# Mutating a minibinder against a Pseudomonas endolysin

The target is an endolysin from the Pseudomonas putida group, or possibly one domain of it. Endolysins are enzymes that break down bacterial cell walls. The binding site spans helices, strands and loops, and mixes charged, polar and hydrophobic side chains.

Target sequence: MARIPSESAKGANVLRFLDLIAFSEGTSTIKASDDGYNVLYGGGLFQGYADHPRRKLTFPINGKPVTSTAAGRYQLLERYWDAYRVSLRLAGGFTPENQDRIAMQQIRERSALGDIKSGRIEQAIAKCSNIWASLPGNNYGQNPHKLEKLLAQWQKLGGALS

The starting design is a helical minibinder of 84 residues: SREEIIARLVDVAEKVVMNPKIFNSILDSLRKRAKESGDEIYKKADRFLKLMYKFDDYRAVAKQYSPDENSRFLEIIEELYRQQ

Folding the sequences together gives this model.
Amino acid sequence: MARIPSESAKGANVLRFLDLIAFSEGTSTIKASDDGYNVLYGGGLFQGYADHPRRKLTFPINGKPVTSTAAGRYQLLERYWDAYRVSLRLAGGFTPENQDRIAMQQIRERSALGDIKSGRIEQAIAKCSNIWASLPGNNYGQNPHKLEKLLAQWQKLGGALS
Amino acid sequence: SREEIIARLVDVAEKVVMNPKIFNSILDSLRKRAKESGDEIYKKADRFLKLMYKFDDYRAVAKQYSPDENSRFLEIIEELYRQQ
């Protein structure tokens, strides 16, 4: 479950949507993890939240090796951690709350906060698919079973479908 | 050369993905062009930029595409970037 206080999250649906992203990214589903907050690219774990782990790891994508520094519950790259830490004036390290704050800002930048608050979750998923590739969206014949799985998960998280 | 095209492509794509307003605008434009033209290159450019957002190794991402696709991406993305 996302760790930013619900007052700061602008409502319960925003917290649920963060949990939905973590489910879709496959981080919070790693039982050995700290609810996904300490997950490296490729599914390994890191220790401590003093800074982004900055680990460059290589895994195949479509059979070709690709390197990523993605880390944390929402798989944030090192360069975006550096940018958002400054732009949001975040105090402290790559803590669970700061990971949540950055993800909320990314959602806001996609104009999806209103959709989430209003329960228009399909629209929110589509908009956020620009930055979380695990989310199906308005991009060209997405797997309809993946959207159904995410909507079912949204309901399990306590969200309404309308 | 392909190396020159990739270097220019990565440079403009990085500017796009590091600026949320530009990134959103260019993706919206690519999707509009994909619908209007039916040309698969616009869908591929959309996917390319999302991969540029997700991965640190920009050259490796660009090299997943053909030299012709790299040239087409550069032409399209530079044009859209200039319109920002």

All structures and binding outcomes here are computed predictions, and none comes from an assay.

At the start, the binder's second helix lies along target E109, N130 and I131. The end of its third helix and the following loop meet target R79, Y80 and a strand around T67. Target residues are always identified as such, and all others belong to the binder. Each round mutates the template, meaning the best design so far, and is judged against it.

## Round 1: K54L

Could K54L cost the binder some of its grip? No, the predicted grip stays about as before, and the template is unchanged.

At the end of helix 3, K54 makes a backbone hydrogen bond to target S68. Leucine gives this up and rests against target A133, while K50 loses contact with target N130. The new hydrophobic contact may offset the losses.

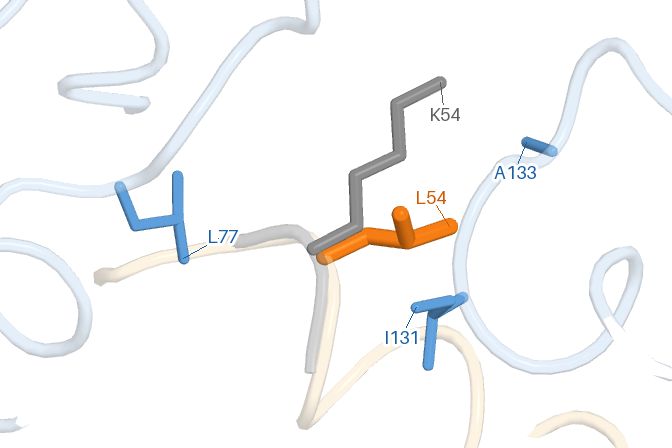
K54L beside target L77, I131 and A133, with the old side chain gray, the new one orange and target residues blue. Each close-up shows one of several predicted models, with close polar atoms joined by dashes; the description keeps to bonds found in a majority of the models.

## Round 2: V17W

We need a binder at least as good as the template. Does V17W clear that bar? No, it is predicted to fall far short and is dropped.

The backbone of V17, in helix 1, hydrogen-bonds to target Y80. Tryptophan leans on that tyrosine instead, and neighboring M18 loses its contacts with target R79 and Y80. Y53 also switches its hydrogen bond from target Q106 to target R110. The bulky ring probably pries this patch apart.

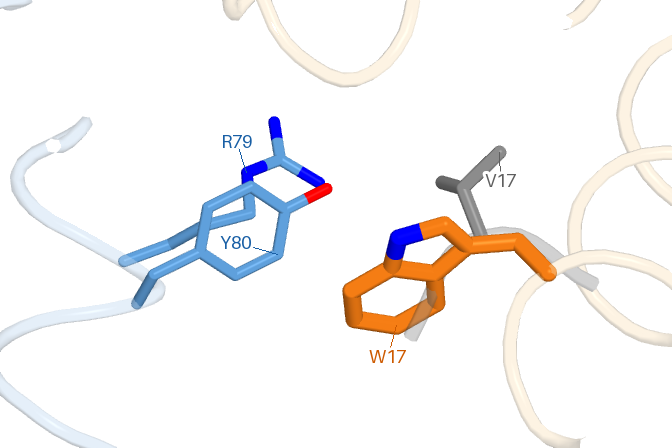
V17W with target R79 and Y80.

## Round 3: Y58P

Does the Y58P variant retain less affinity than the template? No, its computed affinity is about the same, so the template stands.

Y58, in helix 4, lies against target R79 and hydrogen-bonds to it. Proline makes no lasting contact, and the salt bridge from D56 to that arginine also goes. Meanwhile R31 reaches target N139, and Y53 replaces V17 in bonding through its backbone to target Y80. The contacts of Y58 appear dispensable.

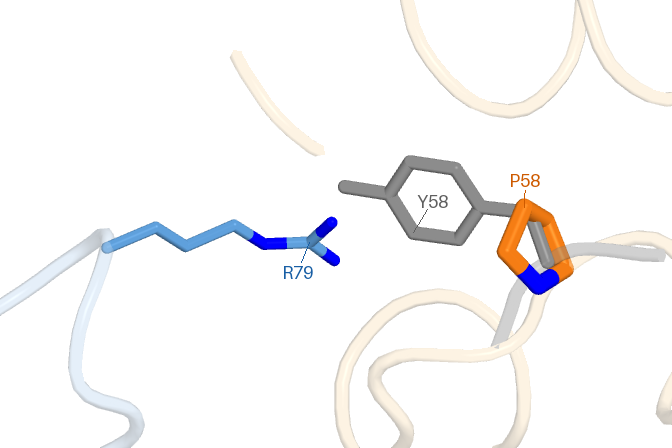
Y58P with target R79.

## Round 4: K43L and K50D

What do K43L and K50D together do to affinity? They lower it in the prediction, and neither is kept.

Both sit in helix 3. K43 rests on target Y140, a contact that leucine loses. At position 50, aspartate trades packing against target N130 for a hydrogen bond to it. Long side chains may reach this edge of the site better, but the effects of the two mutations cannot be separated.

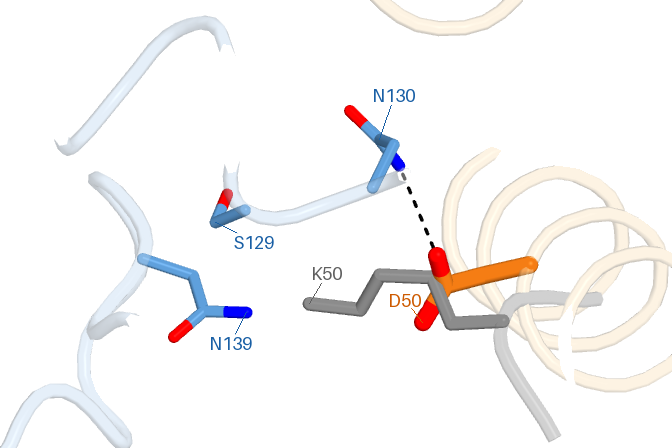
K50D with target S129, N130 and N139.

## Round 5: M52R

At our best estimate, does M52R strengthen, weaken or preserve binding? It roughly preserves predicted binding and is not adopted.

M52, in helix 3, makes a backbone hydrogen bond to target R79. Arginine instead lies against that residue, bringing like charges together, and V17, M18 and Y53 also lose contacts. These changes look unfavorable and do not explain the even result.

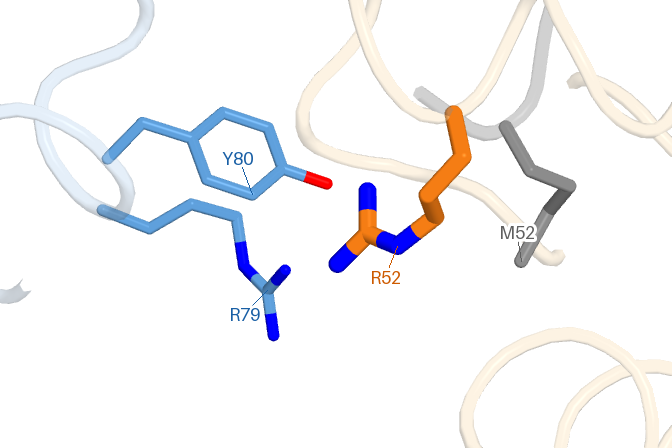
M52R with target R79 and Y80.

## Round 6: Y65F

Could Y65F loosen the binder's hold? No, the modelled hold tightens, and this variant becomes the template.

Position 65 lies in a loop, where neither tyrosine nor phenylalanine makes steady contact with the target. Removing the hydroxyl might suit the binder's own packing, but the interface contacts offer no explanation.

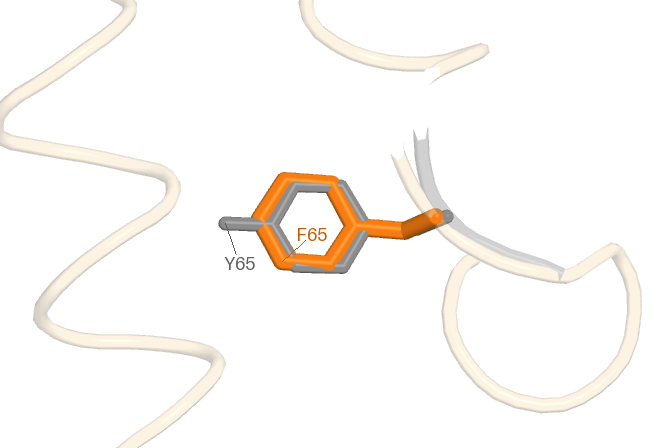
Y65F, with no target residue near enough to draw.

## Round 7: L27S

Does L27S at least match the template? No, its predicted binding falls short, so leucine stays.

L27, in helix 2, sits against target N130, which the smaller serine only grazes. F23 gains contact with target N130 and N24 with target R110, but R31 loses its hydrogen bond to target N130 and Y53 its backbone bond to target R79. Leucine's bulk probably helps seat the helix.

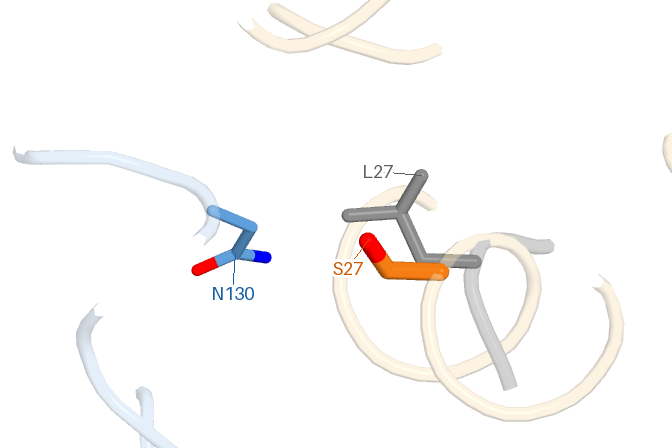
L27S with target N130.

## Round 8: K50R

Does the K50R variant have less affinity than the template? No, it is expected to retain about the same, and the template keeps lysine.

Both side chains reach from helix 3 to lie against target N130. Arginine preserves the positive charge and long reach, which fits the unchanged contacts.

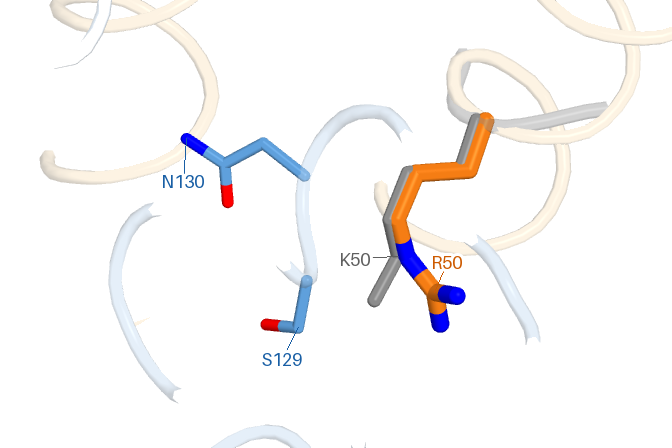
K50R with target S129 and N130.

## Round 9: L30A and K50Y

What happens to affinity with L30A and K50Y? Predicted affinity drops steeply, and the pair is discarded.

Tyrosine at 50 keeps the contact with target N130, adds target A133 and Y140, and hydrogen-bonds to the backbone of target A133. L30, in helix 2, only brushes target Y140, and alanine has no steady contact. Elsewhere, N24 and D28 engage target R110, while F23 leaves target I131 and K43 leaves target Y140.

Trimming L30 may weaken the binder's fold, or tyrosine may displace its neighbors. Either mutation could be responsible, and added contacts evidently do not guarantee a better design.

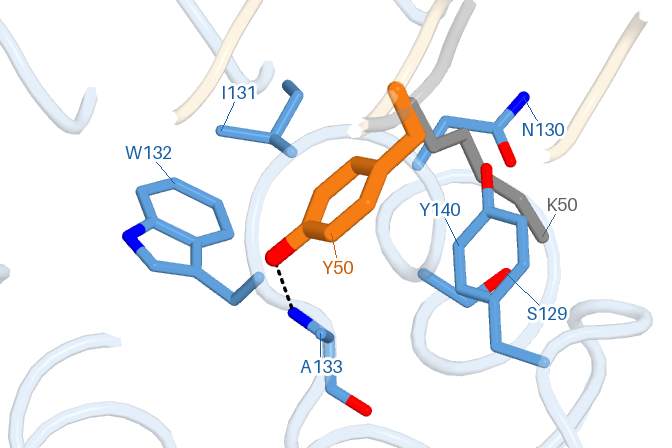
K50Y with target S129, N130, I131, W132, A133 and Y140.

## Round 10: N24L

Is N24L likely to strengthen, weaken or preserve binding? It weakens binding greatly, by this prediction, and is rejected.

N24, in helix 2, hydrogen-bonds to the backbone of target E109. Leucine's side chain cannot do so and settles against target R110. Contacts also vanish between F23 and target I131, K54 and target S68, and Q64 and target K64. A polar residue here seems to help position the wider interface.

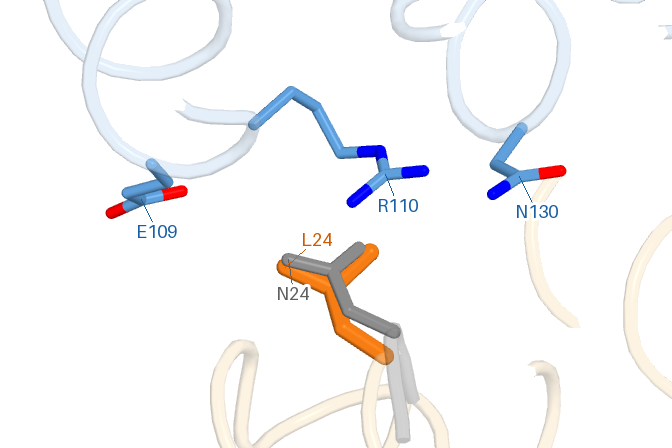
N24L with target E109, R110 and N130.

## Round 11: F55H

Could F55H cost the binder some grip? No, the computed grip is much as before, and the template stands.

F55, in the loop after helix 3, nestles among target Y41, I61, V66 and S68. Histidine retains only the contact with target V66 and the backbone hydrogen bond to target R79. Since so much packing can go at little apparent cost, the backbone may matter more here than the ring.

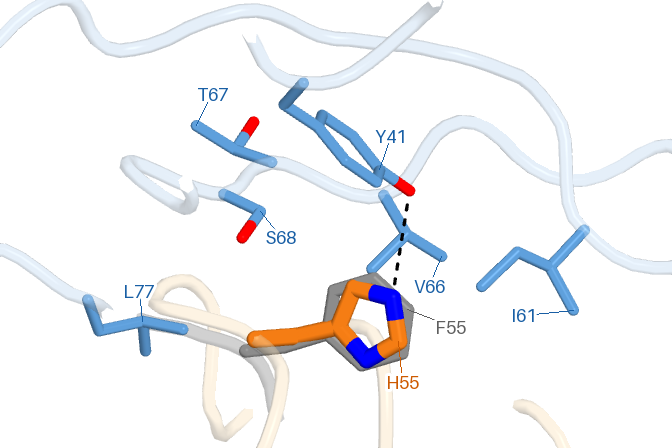
F55H with target Y41, I61, V66, T67, S68 and L77.

## Round 12: F23Y

The template sets the bar. Does F23Y clear it? Yes, it surpasses the template in predicted binding and takes its place.

F23, in helix 2, rests on target I131. Tyrosine lies against target N130 instead and hydrogen-bonds to its backbone. Nearby, N24 gains a hydrogen bond to target N130 and contact with target R110, and D28 forms a salt bridge with that arginine, although K50 loses its packing against target N130. The gain could come from the added hydroxyl or from these neighboring adjustments.

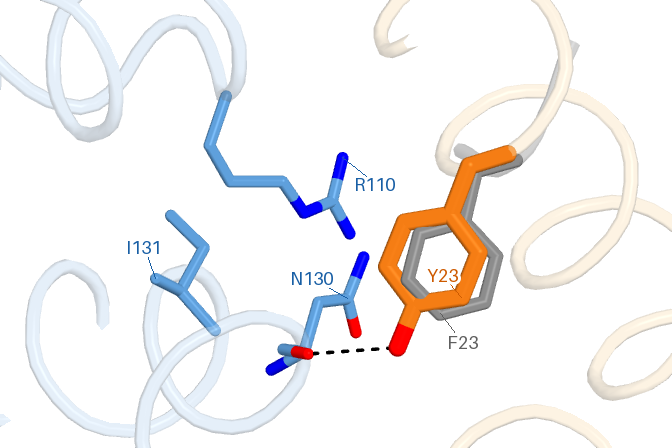
F23Y with target R110, N130 and I131.

## Round 13: K54R

Does K54R leave the binder with less affinity? No, modelled affinity is about level, and the mutation is not carried forward.

In this template, K54 touches target A133. Arginine instead forms a salt bridge with target E25 and a hydrogen bond to the backbone of target Q75, while Y53 gains a backbone bond to target Y80. The cost of pulling charged groups out of water may cancel the benefit.

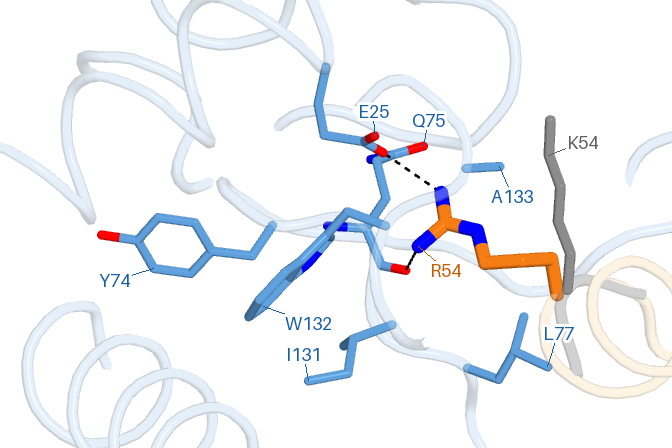
K54R with nearby target residues including E25, Q75 and A133.

## Round 14: N24D and F55S

What do N24D and F55S do to affinity? Together they raise the predicted affinity, and both enter the template.

Aspartate at 24 gives up the bond to the backbone of target E109, keeps the one to target N130, and takes over from D28 in forming a salt bridge with target R110. Serine at 55 sheds the ring's packing but hydrogen-bonds to the backbone of target T67, and its own backbone still bonds to target R79. New contacts join Y23 to target I131, R31 to target N138, and L51 to target I61.

An acid suits a neighboring arginine, and a small hydroxyl side chain suits an exposed strand backbone. Neither mutation is tested alone, so the credit belongs to the pair.

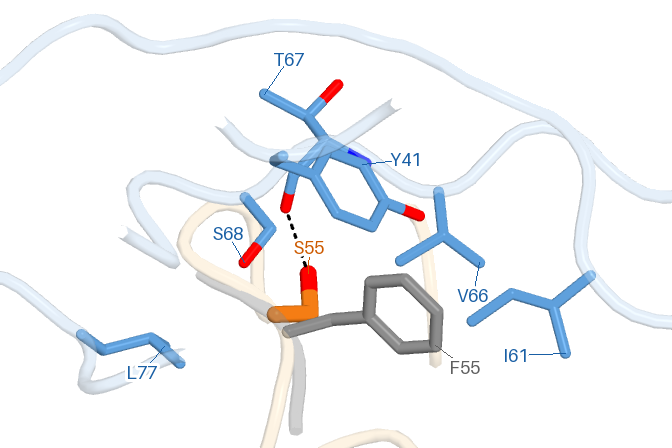
F55S with target Y41, I61, V66, T67, S68 and L77.

## Round 15: Y23F

What is our best estimate for the reversal Y23F: stronger, weaker or preserved binding? Binding is roughly preserved in the prediction, and the template keeps tyrosine.

Phenylalanine loses the hydrogen bond to the backbone of target N130 but still lies against target N130 and I131. The hydroxyl that helps in round 12 thus seems dispensable once D24 and S55 are present. A mutation's value can depend on the rest of the sequence.

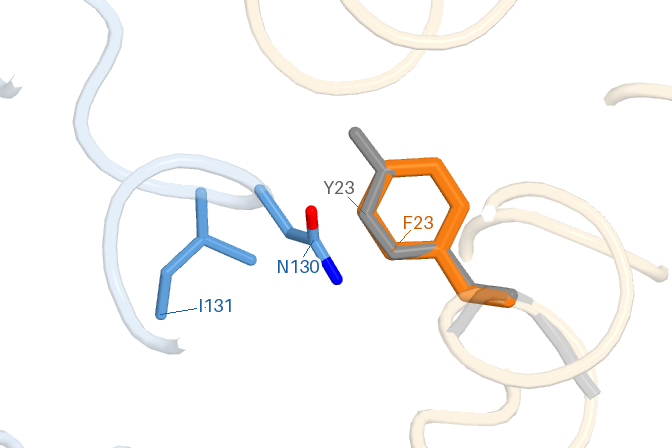
Y23F with target N130 and I131.

## Round 16: Y42Q and K50R

Could Y42Q with K50R weaken the binder's hold? No, the expected hold stays about the same, and neither is adopted.

In helix 3, Y42 has no steady target contact, and glutamine merely skims target Y140. K50 now only grazes target S129 and N130, and arginine adds a faint touch on target N139. Both positions appear peripheral in this template.

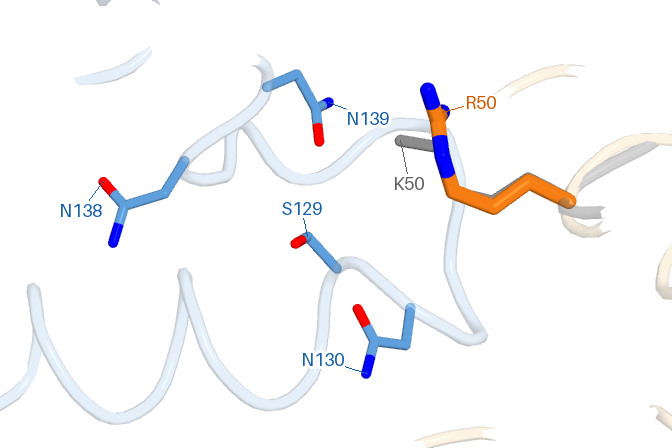
K50R with target S129, N130, N138 and N139.

## Round 17: R31L

We want nothing weaker than the template. Does R31L qualify? Yes, it about matches the template in predicted binding, though it does not replace it.

R31, in helix 2, hydrogen-bonds to target N130 and lies along target N138 and Y140. Leucine contacts target N139 and Y140, bonding to the latter through its backbone. One way of meeting this target loop appears to substitute for the other.

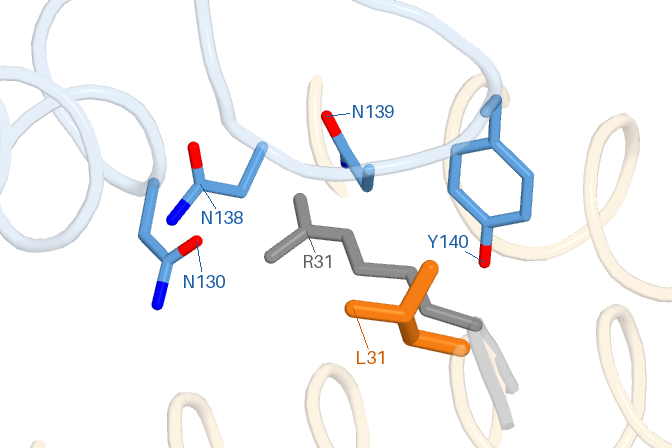
R31L with target N130, N138, N139 and Y140.

## Round 18: V17I

Would V17I strengthen, weaken or preserve binding? It about preserves it, by this computed estimate, so valine stays.

Isoleucine keeps the backbone hydrogen bond to target Y80, although Y53 loses its own and L51 leaves target I61. Position 17 seems to have room for an extra carbon, but not for the tryptophan of round 2.

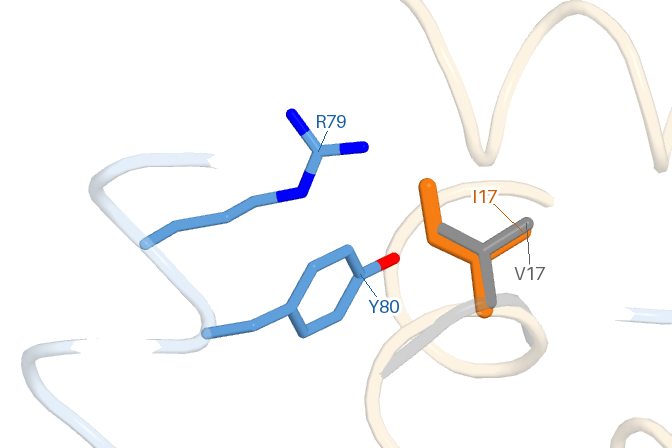
V17I with target R79 and Y80.

## The final design

The best design comes from round 14 and carries F23Y, N24D, F55S and Y65F. It is predicted to bind far better than the starting design, and its interface is modelled with confidence.

Final sequence: SREEIIARLVDVAEKVVMNPKIYDSILDSLRKRAKESGDEIYKKADRFLKLMYKSDDYRAVAKQFSPDENSRFLEIIEELYRQQ

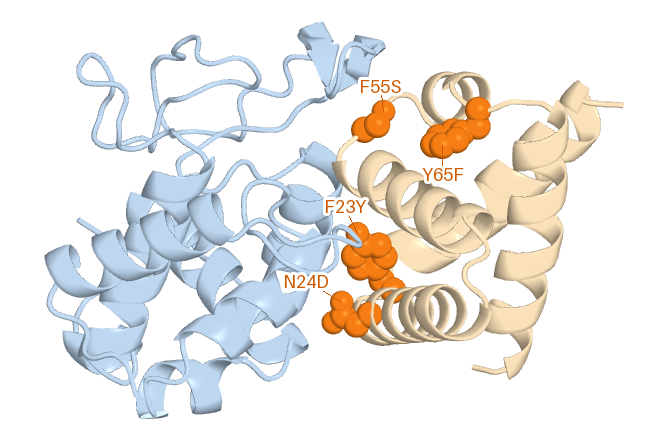
The final complex, with the target pale blue, the binder pale orange and side chains that differ from the start as orange spheres.

## What this target wants from a binder

The predictions favor a second helix fitted against target R110, N130 and I131. It carries an aromatic ring at 23, a polar residue at 24 and leucine's bulk at 27. The best combination pairs aspartate at 24, beside target R110, with serine at 55, beside the backbone of target T67. Away from the interface, phenylalanine is favored over tyrosine at 65.

The other main patch joins V17, M18 and residues 52 to 56 to target R79, Y80 and the stretch from T67 to T69, often through backbone hydrogen bonds. Position 17 suits a modest branched side chain. M18, Y53 and D56 are never mutated, so their importance is inferred from contacts alone. Positions 31, 52, 54 and 58 tolerate the replacements tried, and position 50 accepts lysine or arginine.

The predictions argue against tryptophan at 17, leucine at 24 and serine at 27, as well as K43L with K50D and L30A with K50Y.